Biochemist: A loop arginine stands out at this site on CopI, a copper-resistant cuproprotein from Pseudomonadota.

The target is: MKNRILRPALLCVAALFATTAQADAGHDHGSAHAGAHAHDADTPYGRPGDAAKAQRTVRVVMSDTMRFDPATITVRRGETVRFVAANGGRIEHEFVLGTTASLKAHAQEMRAMPDMQHADPGAVRVAAGASGEIVWQFTKAGSFEFACLIPGHFEAGMVGKVVVR

The starting 78-residue minibinder is: SEEEEKERAQKIIFEEYVEAEVKDRKLPKTRRLKQEVRALKEAFIKKMREERRIGDPEILEEFMRELDKLLEQFKKAQ

Modelled complex:
């Protein structure tokens, strides 16, 4: 399947607006409070990472065919990774880290409460033709996921896997 | 059912894509444009259902190509 849908030059202006939205919600390393309690527990898949300590950058392309490329990403336990989510399509997508259960529950909440808009350091919503970033430290080995939770997209299978060894 | 949910999701995606493409081309949403787009969406949902390929990337890509052709015709008539 070809992803040759777009005119990248047209969307460069949109990328500037997407970057001003800032994927990691500012200084929220202490905002483990943003949508959750904080300092007492991390997520099962880790915590927001320090960009100065990112050990590598992983680029993930999101497409209007409801796919991520690559669909599986392997990281080491303890690794801080910078994800660059690039939207190669004509419609909005997002890159949201989670577990299978948390992503499914969150997708149901998005369908039920359409005005639900919360900043989350493990999530970024990306306009057509733009890119967004999250920086994440994976603190526990396991199999976790990333997904687009925009209504319709998650249900169409827009899900990828993160394997933390 | 799970297949009904997948079909509903596909309809949402088609609508989202149509809105983006119509907006990008600055096309007025006339009754005729709405009619033709609805017919195209319905044809592709039927095709996906009959072939048991709801959400198949290849059929979705074909929808995108046919929508492009349709909207270009409306653009030229503008």
């Amino acid at each position: 399947m070809k992803n040759r849908i777009l005119r990248p030059a047209l969307l460069c202006v949109a990328a500037l607006f997407a970057t001003t939205a800032q994927a990691d919600a500012g200084h929220d390393h202490g905002s483990a409070h943003a949508g959750a309690h904080a300092h007492d527990a991390d997520t099962p898949y880790g915590r927001p990472g320090d960009a100065a300590k990112a050990q590598r950058t992983v680029r993930v392309v999101m497409s209007d065919t409801m796919r991520f490329d690559p669909a599986t990403i392997t990281v080491r336990r303890g690794e801080t990774v910078r994800f660059v989510a690039a939207n190669g399509g004509r419609i909005e997508h997002e890159f949201v880290l989670g577990t299978t259960a948390s992503l499914k529950a969150h997708a149901q909440e998005m369908r039920a409460m359409p005005d639900m808009q919360h900043a989350d350091p493990g999530a970024v919503r990306v306009a057509a033709g733009a890119s967004g970033e999250i920086v994440w430290q994976f603190t526990k080995a396991g199999s976790f996921e990333f997904a687009c939770l925009i209504p319709g997209h998650f249900e169409a299978g827009m899900v990828g896997k993160v394997v933390v060894r | 059912s799970e297949e009904e949910e997948k079909e509903r999701a596909q309809k949402i995606i088609f609508e989202e894509y149509v809105e983006a493409e119509v907006k990008d081309r600055k096309l007025p949403k006339t009754r005729r444009l709405k009619q033709e787009v609805r017919a195209l969406k319905e044809a592709f949902i039927k095709k996906m259902r009959e072939e048991r390929r709801i959400g198949d990337p290849e059929i979705l890509e074909e929808f995108m190509r046919e929508l492009d052709k349709l909207l270009e015709q409306f653009k030229k008539a503008q």

How do they meet?

Structural biologist: Binder helix 1 lies across that arginine, target Arg90, and target Met66, Ile91, Gly152 and His153, while helix 3 meets target Asp64 and Thr65. All structures and binding outcomes here are computer predictions, not measurements.

Biochemist: The first binder edit, p.Glu58Leu, replaces a helix 3 glutamate with no steady target partner. What is the predicted effect on binding?

Structural biologist: Decline, and a large one. Leucine finds no partner either, while binder Asp24 loses target Arg90 and binder Leu60 loses target Thr65. The local contacts don't explain why.

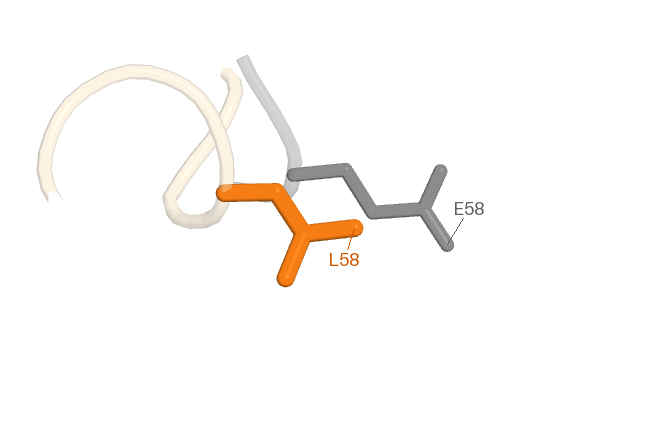
Close-up of p.Glu58Leu, with the old side chain gray, the new one orange, and no target residue, otherwise blue, near enough to draw. Dashes in these pictures mark polar contacts in a single prediction; a bond that most other predictions lack is treated as absent in the text.

Biochemist: Take p.Ile13Lys + p.Glu16Arg + p.Glu21Asp + p.Leu60Phe. On the target, the isoleucine touches Met66 and Gly152, the first glutamate Ile91 and His153, the second Arg90, and the leucine Thr65. Does predicted binding match, exceed or fall short of the working design's?

Structural biologist: It falls far short, with no reliable placement. Charging a hydrophobic contact may hurt, but no edit is isolated.

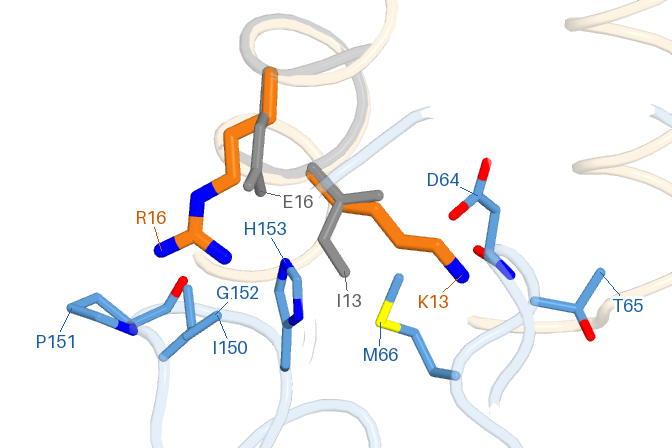
Edits p.Ile13Lys + p.Glu16Arg, overlaid on the earlier pose, near target Met66 and His153.

Biochemist: Binder Ala9 rests against target Gly152. How does p.Ala9Lys affect the computed favourability of binding?

Structural biologist: It goes down sharply, and the docking becomes uncertain. So close to the target backbone, lysine probably lacks room.

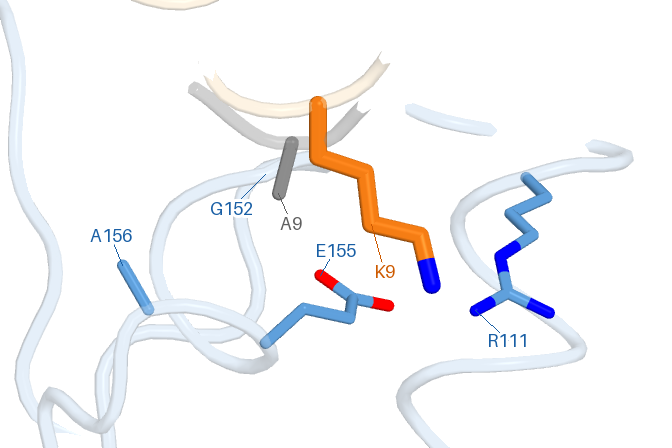
Edit p.Ala9Lys beside target Gly152, Glu155 and Ala156.

Biochemist: Next, p.Ala9Gly + p.Ile13Leu + p.Tyr17Arg + p.Met64Pro alters residues covering target Gly152, Met66, Asp64 and Arg90. What is the predicted consequence?

Structural biologist: A steep decline, without a dependable pose. Glycine and proline could destabilize both helices, though any of these edits might contribute.

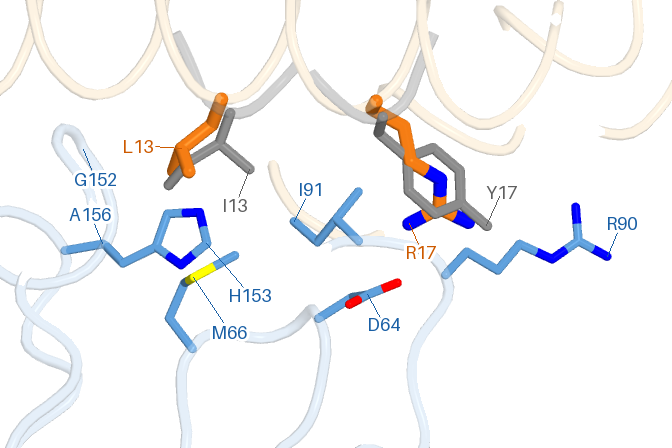
Edits p.Ile13Leu + p.Tyr17Arg with target Asp64, Met66 and Arg90.

Biochemist: Alone, p.Ile13Phe enlarges the residue on target Met66 and Gly152. Is modelled binding retained?

Structural biologist: It falls well short. The ring keeps target Met66 but trades Gly152 for Ile91, and binder Pro57 leaves target Thr65. Shape seems to matter here, beyond hydrophobicity.

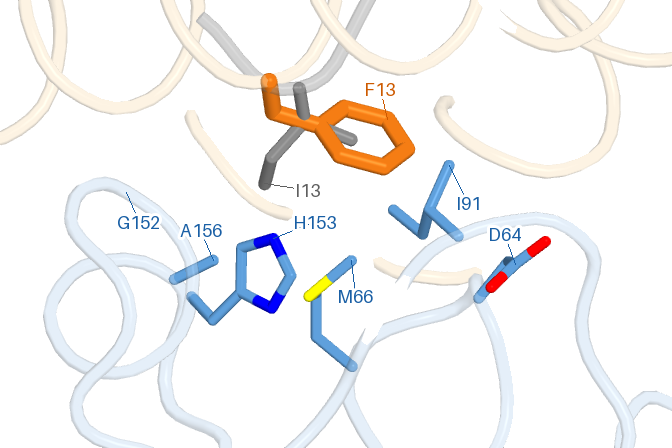
Edit p.Ile13Phe among target Met66, Ile91 and Gly152.

Biochemist: Binder Pro57 leans on target Thr65. What does p.Pro57Gly do to predicted affinity?

Structural biologist: It is essentially unaffected, and the edit isn't kept. Glycine only grazes that threonine, suggesting the contact contributes little.

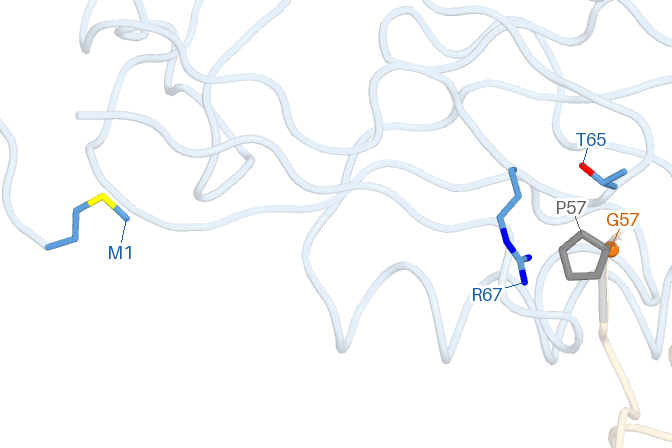
Edit p.Pro57Gly near target Thr65 and Arg67.

Biochemist: In p.Tyr17His + p.Ala20Met + p.Glu21Asp + p.Glu61Leu, binder Tyr17 and Glu21 start against target Arg90, the tyrosine also against target Asp64. The other two make glancing contacts. What is the computed verdict?

Structural biologist: A large decline. The aspartate still pairs with target Arg90, methionine brushes it, and leucine meets target Thr65. Histidine touches target Asp64 and Ile91 but misses the arginine, one possible cost among several.

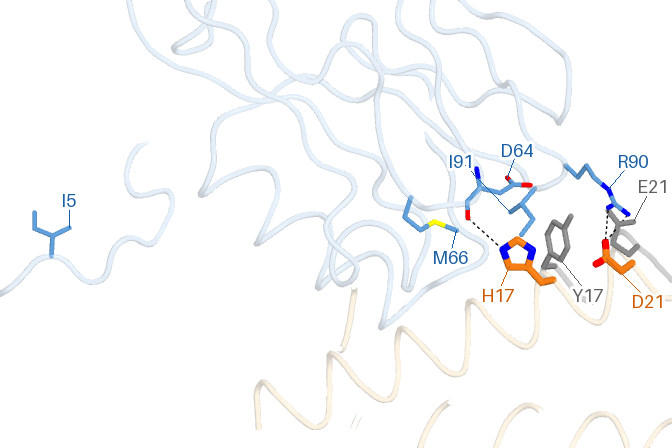
Edits p.Tyr17His + p.Glu21Asp with target Asp64, Arg90 and Ile91.

Biochemist: Binder Asp24 forms a salt bridge with target Arg90. How does p.Asp24Tyr compare with the working design?

Structural biologist: Its predicted binding falls far short, and no trustworthy pose emerges. The bulky ring may be at fault, so this doesn't prove the bridge essential.

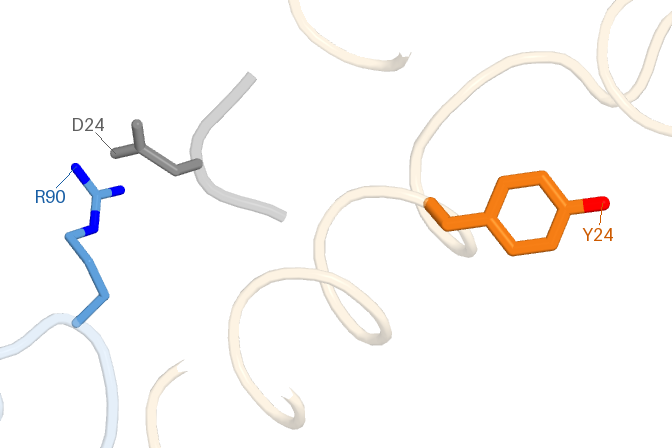
Edit p.Asp24Tyr, overlaid on the earlier pose, beside target Arg90.

Biochemist: Back at unpartnered binder Glu58, how does p.Glu58Asp affect expected affinity?

Structural biologist: It hardly moves, so glutamate stays. Aspartate gains a salt bridge to target Arg67, while binder Glu5 comes against like-charged target Glu155. The two effects may cancel.

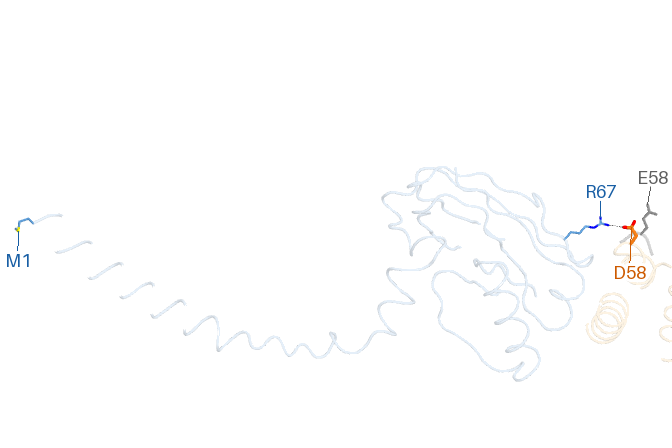
Edit p.Glu58Asp with target Met1 and Arg67.

Biochemist: Now p.Ala9Gly + p.Glu16Pro + p.Ala20Trp + p.Pro57Glu replaces residues touching target Gly152, His153, Ile91 and Thr65. What is the prediction, briefly?

Structural biologist: A major decline, with no convincing placement. Proline cannot make glutamate's hydrogen bond and may distort helix 1, but the edits can't be separated.

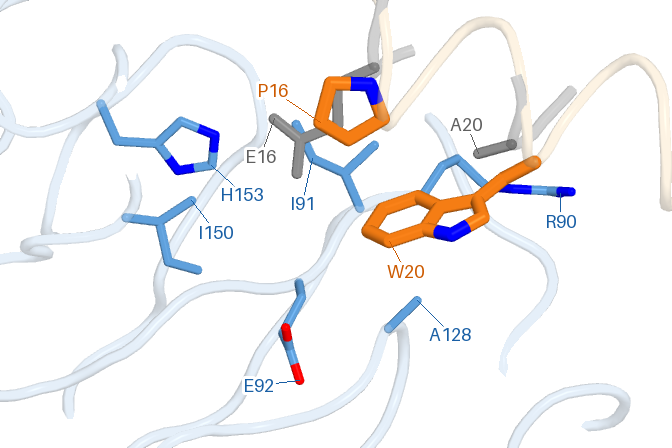
Edits p.Glu16Pro + p.Ala20Trp, overlaid on the earlier pose, near target Arg90, Ile91 and His153.

Biochemist: Binder Glu16 lies against target Ile91 and hydrogen-bonds to target His153. Does p.Glu16Gln retain, exceed or fall short of the working design's predicted binding?

Structural biologist: It exceeds it and becomes the working design. Glutamine keeps both contacts and adds a hydrogen bond to the backbone of target Pro151. Its amide can donate to a carbonyl, which a charged carboxylate cannot, and that plausibly explains the gain. Binder Ile13 also reaches target His153, while binder Pro57 leaves target Thr65.

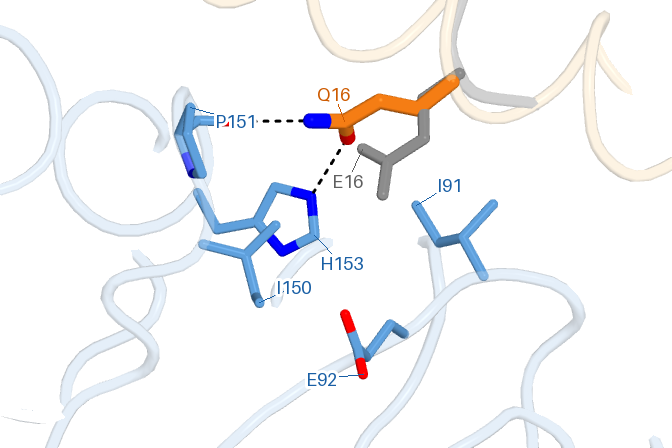
Edit p.Glu16Gln among target Ile91, Pro151 and His153.

Biochemist: Then p.Gln16Ser + p.Tyr17Trp + p.Pro57Tyr + p.Glu58Ala changes that glutamine, the tyrosine on target Asp64, Arg90 and Ile91, the proline now on target Arg67, and the free glutamate. How does computed favourability respond?

Structural biologist: It drops greatly, leaving the pose unresolved. Serine may be too short for glutamine's bonds, or tryptophan too broad for tyrosine's place.

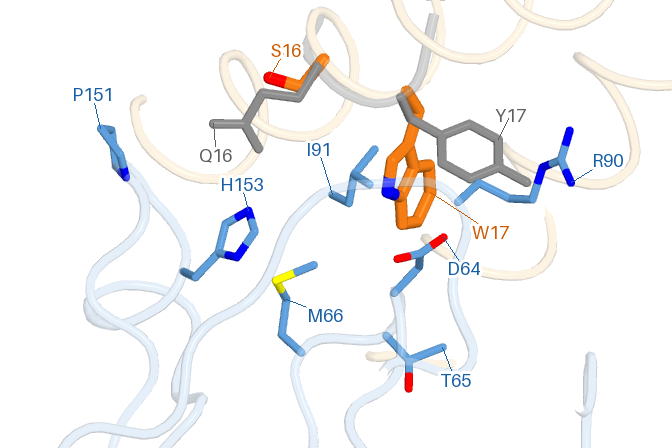
Edits p.Gln16Ser + p.Tyr17Trp, overlaid on the earlier pose, with target Asp64, Arg90 and Pro151.

Biochemist: Consider p.Glu5Ile + p.Glu15Gly + p.Asp24Arg + p.Met64Leu. Binder Glu5 and Asp24 pair with target Arg111 and Arg90 respectively, binder Glu15 has no steady partner, and the methionine touches target Asp64. A verdict on predicted binding?

Structural biologist: Improvement, and all four edits carry forward. Isoleucine lies against target Glu155, and leucine spans target Asp64 and Arg90. The new glycine and arginine make no lasting contact, and binder Leu60 loses target Thr65. Added nonpolar packing may outweigh the lost salt bridges, though no single edit can claim the credit.

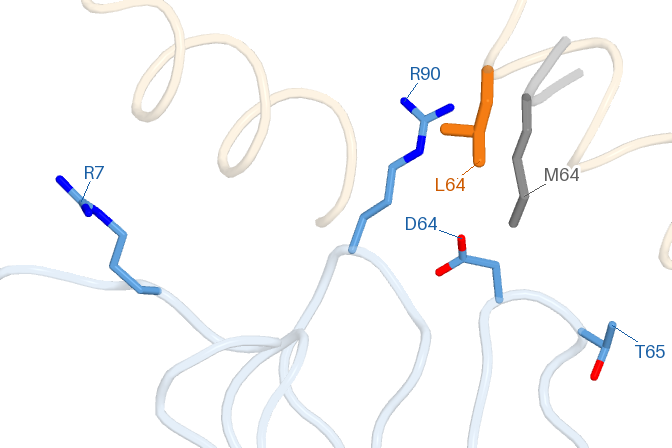
Edit p.Met64Leu beside target Asp64, Thr65 and Arg90.

Biochemist: In p.Ile5Leu + p.Lys6Glu + p.Ile13Thr + p.Asp68Asn, the first two old residues meet target Glu155, the lysine only faintly. Binder Ile13 covers target Met66, Gly152 and His153, and binder Asp68 pairs with target Arg90. Does modelled binding hold?

Structural biologist: It falls far short, with no credible docking. Possible causes include a polar threonine in a hydrophobic contact, an acid near target Glu155 and a neutralized salt bridge.

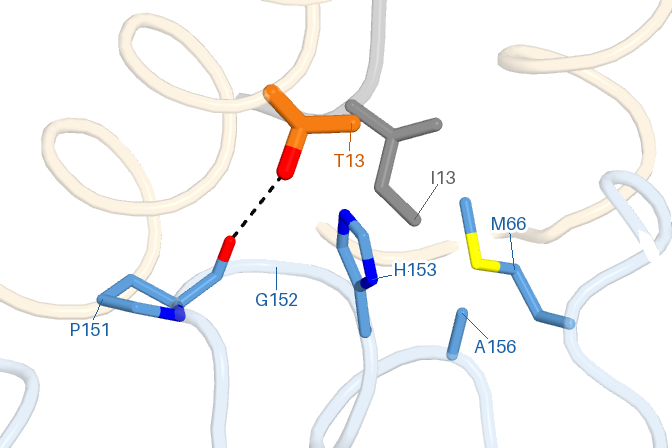
Edit p.Ile13Thr with target Met66, Gly152 and His153.

Biochemist: And p.Ile5Val + p.Ile12Met + p.Ile13Thr + p.Glu21Tyr? Besides those same two isoleucines, it replaces binder Ile12, on target Pro151, and binder Glu21, paired with target Arg90. Which way does predicted affinity go?

Structural biologist: Far down, and the placement is again uncertain. The shared threonine is a suspect, but it never appears alone.

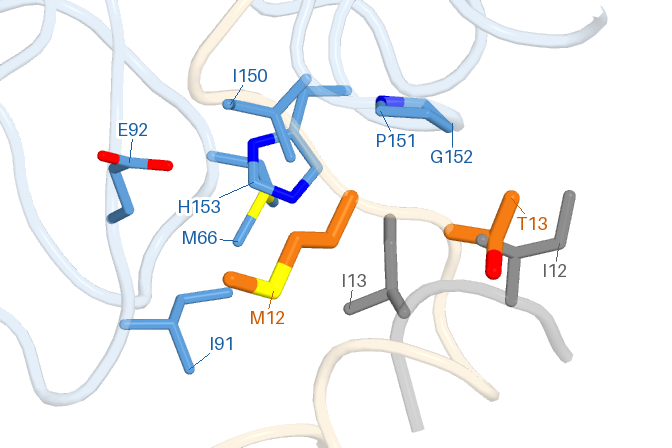
Edits p.Ile12Met + p.Ile13Thr, overlaid on the earlier pose, near target Met66, Pro151 and Gly152.

Biochemist: Binder Leu60 now rests on target Asp64. What is the computed consequence of p.Leu60Met?

Structural biologist: None to speak of, so leucine stays. Methionine merely skims that aspartate, suggesting close packing here matters little.

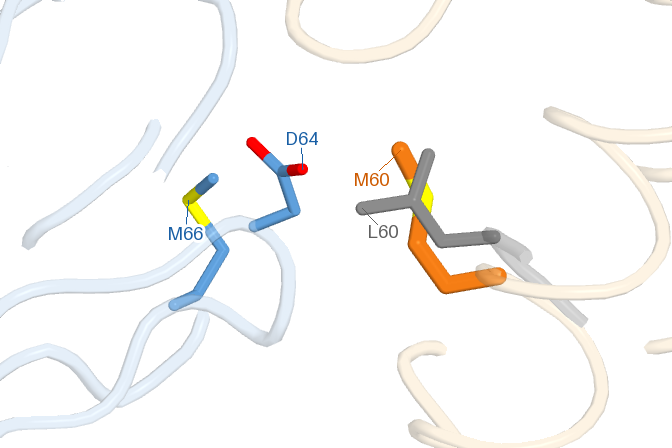
Edit p.Leu60Met near target Asp64 and Met66.

Biochemist: With p.Ile12Val + p.Glu21Ile + p.Leu60Lys + p.Leu64Tyr, the old contacts are target Pro151, Arg90, Asp64, and Asp64 plus Arg90, respectively. How does predicted binding compare?

Structural biologist: It falls far short. Valine scarcely reaches target Pro151, and isoleucine touches target Arg90 without a charge to pair. Lysine and tyrosine hydrogen-bond to the backbones of target Thr65 and Asp64 respectively, which apparently doesn't repay the lost packing and salt bridge.

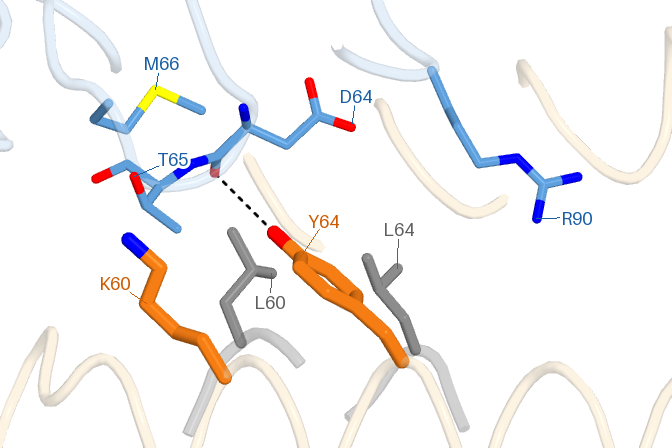
Edits p.Leu60Lys + p.Leu64Tyr with target Asp64, Thr65 and Arg90.

Biochemist: Which design comes out best overall?

Structural biologist: The one carrying p.Glu5Ile + p.Glu15Gly + p.Glu16Gln + p.Asp24Arg + p.Met64Leu. It is predicted to bind far better than the start, with a confidently modelled interface.

Its sequence is: SEEEIKERAQKIIFGQYVEAEVKRRKLPKTRRLKQEVRALKEAFIKKMREERRIGDPEILEEFLRELDKLLEQFKKAQ

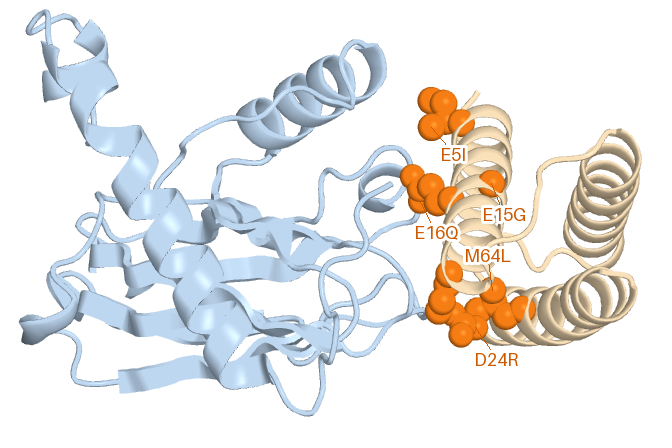
The final complex, with the target pale blue, the binder pale orange and the changed side chains as orange spheres.

Biochemist: So what does this target want from a binder?

Structural biologist: The predictions favor aliphatic side chains along helix 1: Ile5 on target Glu155, a small Ala9 on target Gly152, Ile12 on target Pro151, and Ile13 across target Met66, Gly152 and His153. They favor an amide at binder position 16, bonding to target His153 and the Pro151 backbone. Binder Tyr17 and Leu64 cover target Asp64 and Arg90, while binder Glu21 and Asp68 supply that arginine's counter-charges. Of these binder positions, only 9, 13 and 16 have support from single edits.

They disfavor lysine at binder position 9, phenylalanine at 13, tyrosine at 24 and leucine at 58. On the weaker evidence of combined edits, they also argue against polar residues at 13 and new prolines within the contacting helices.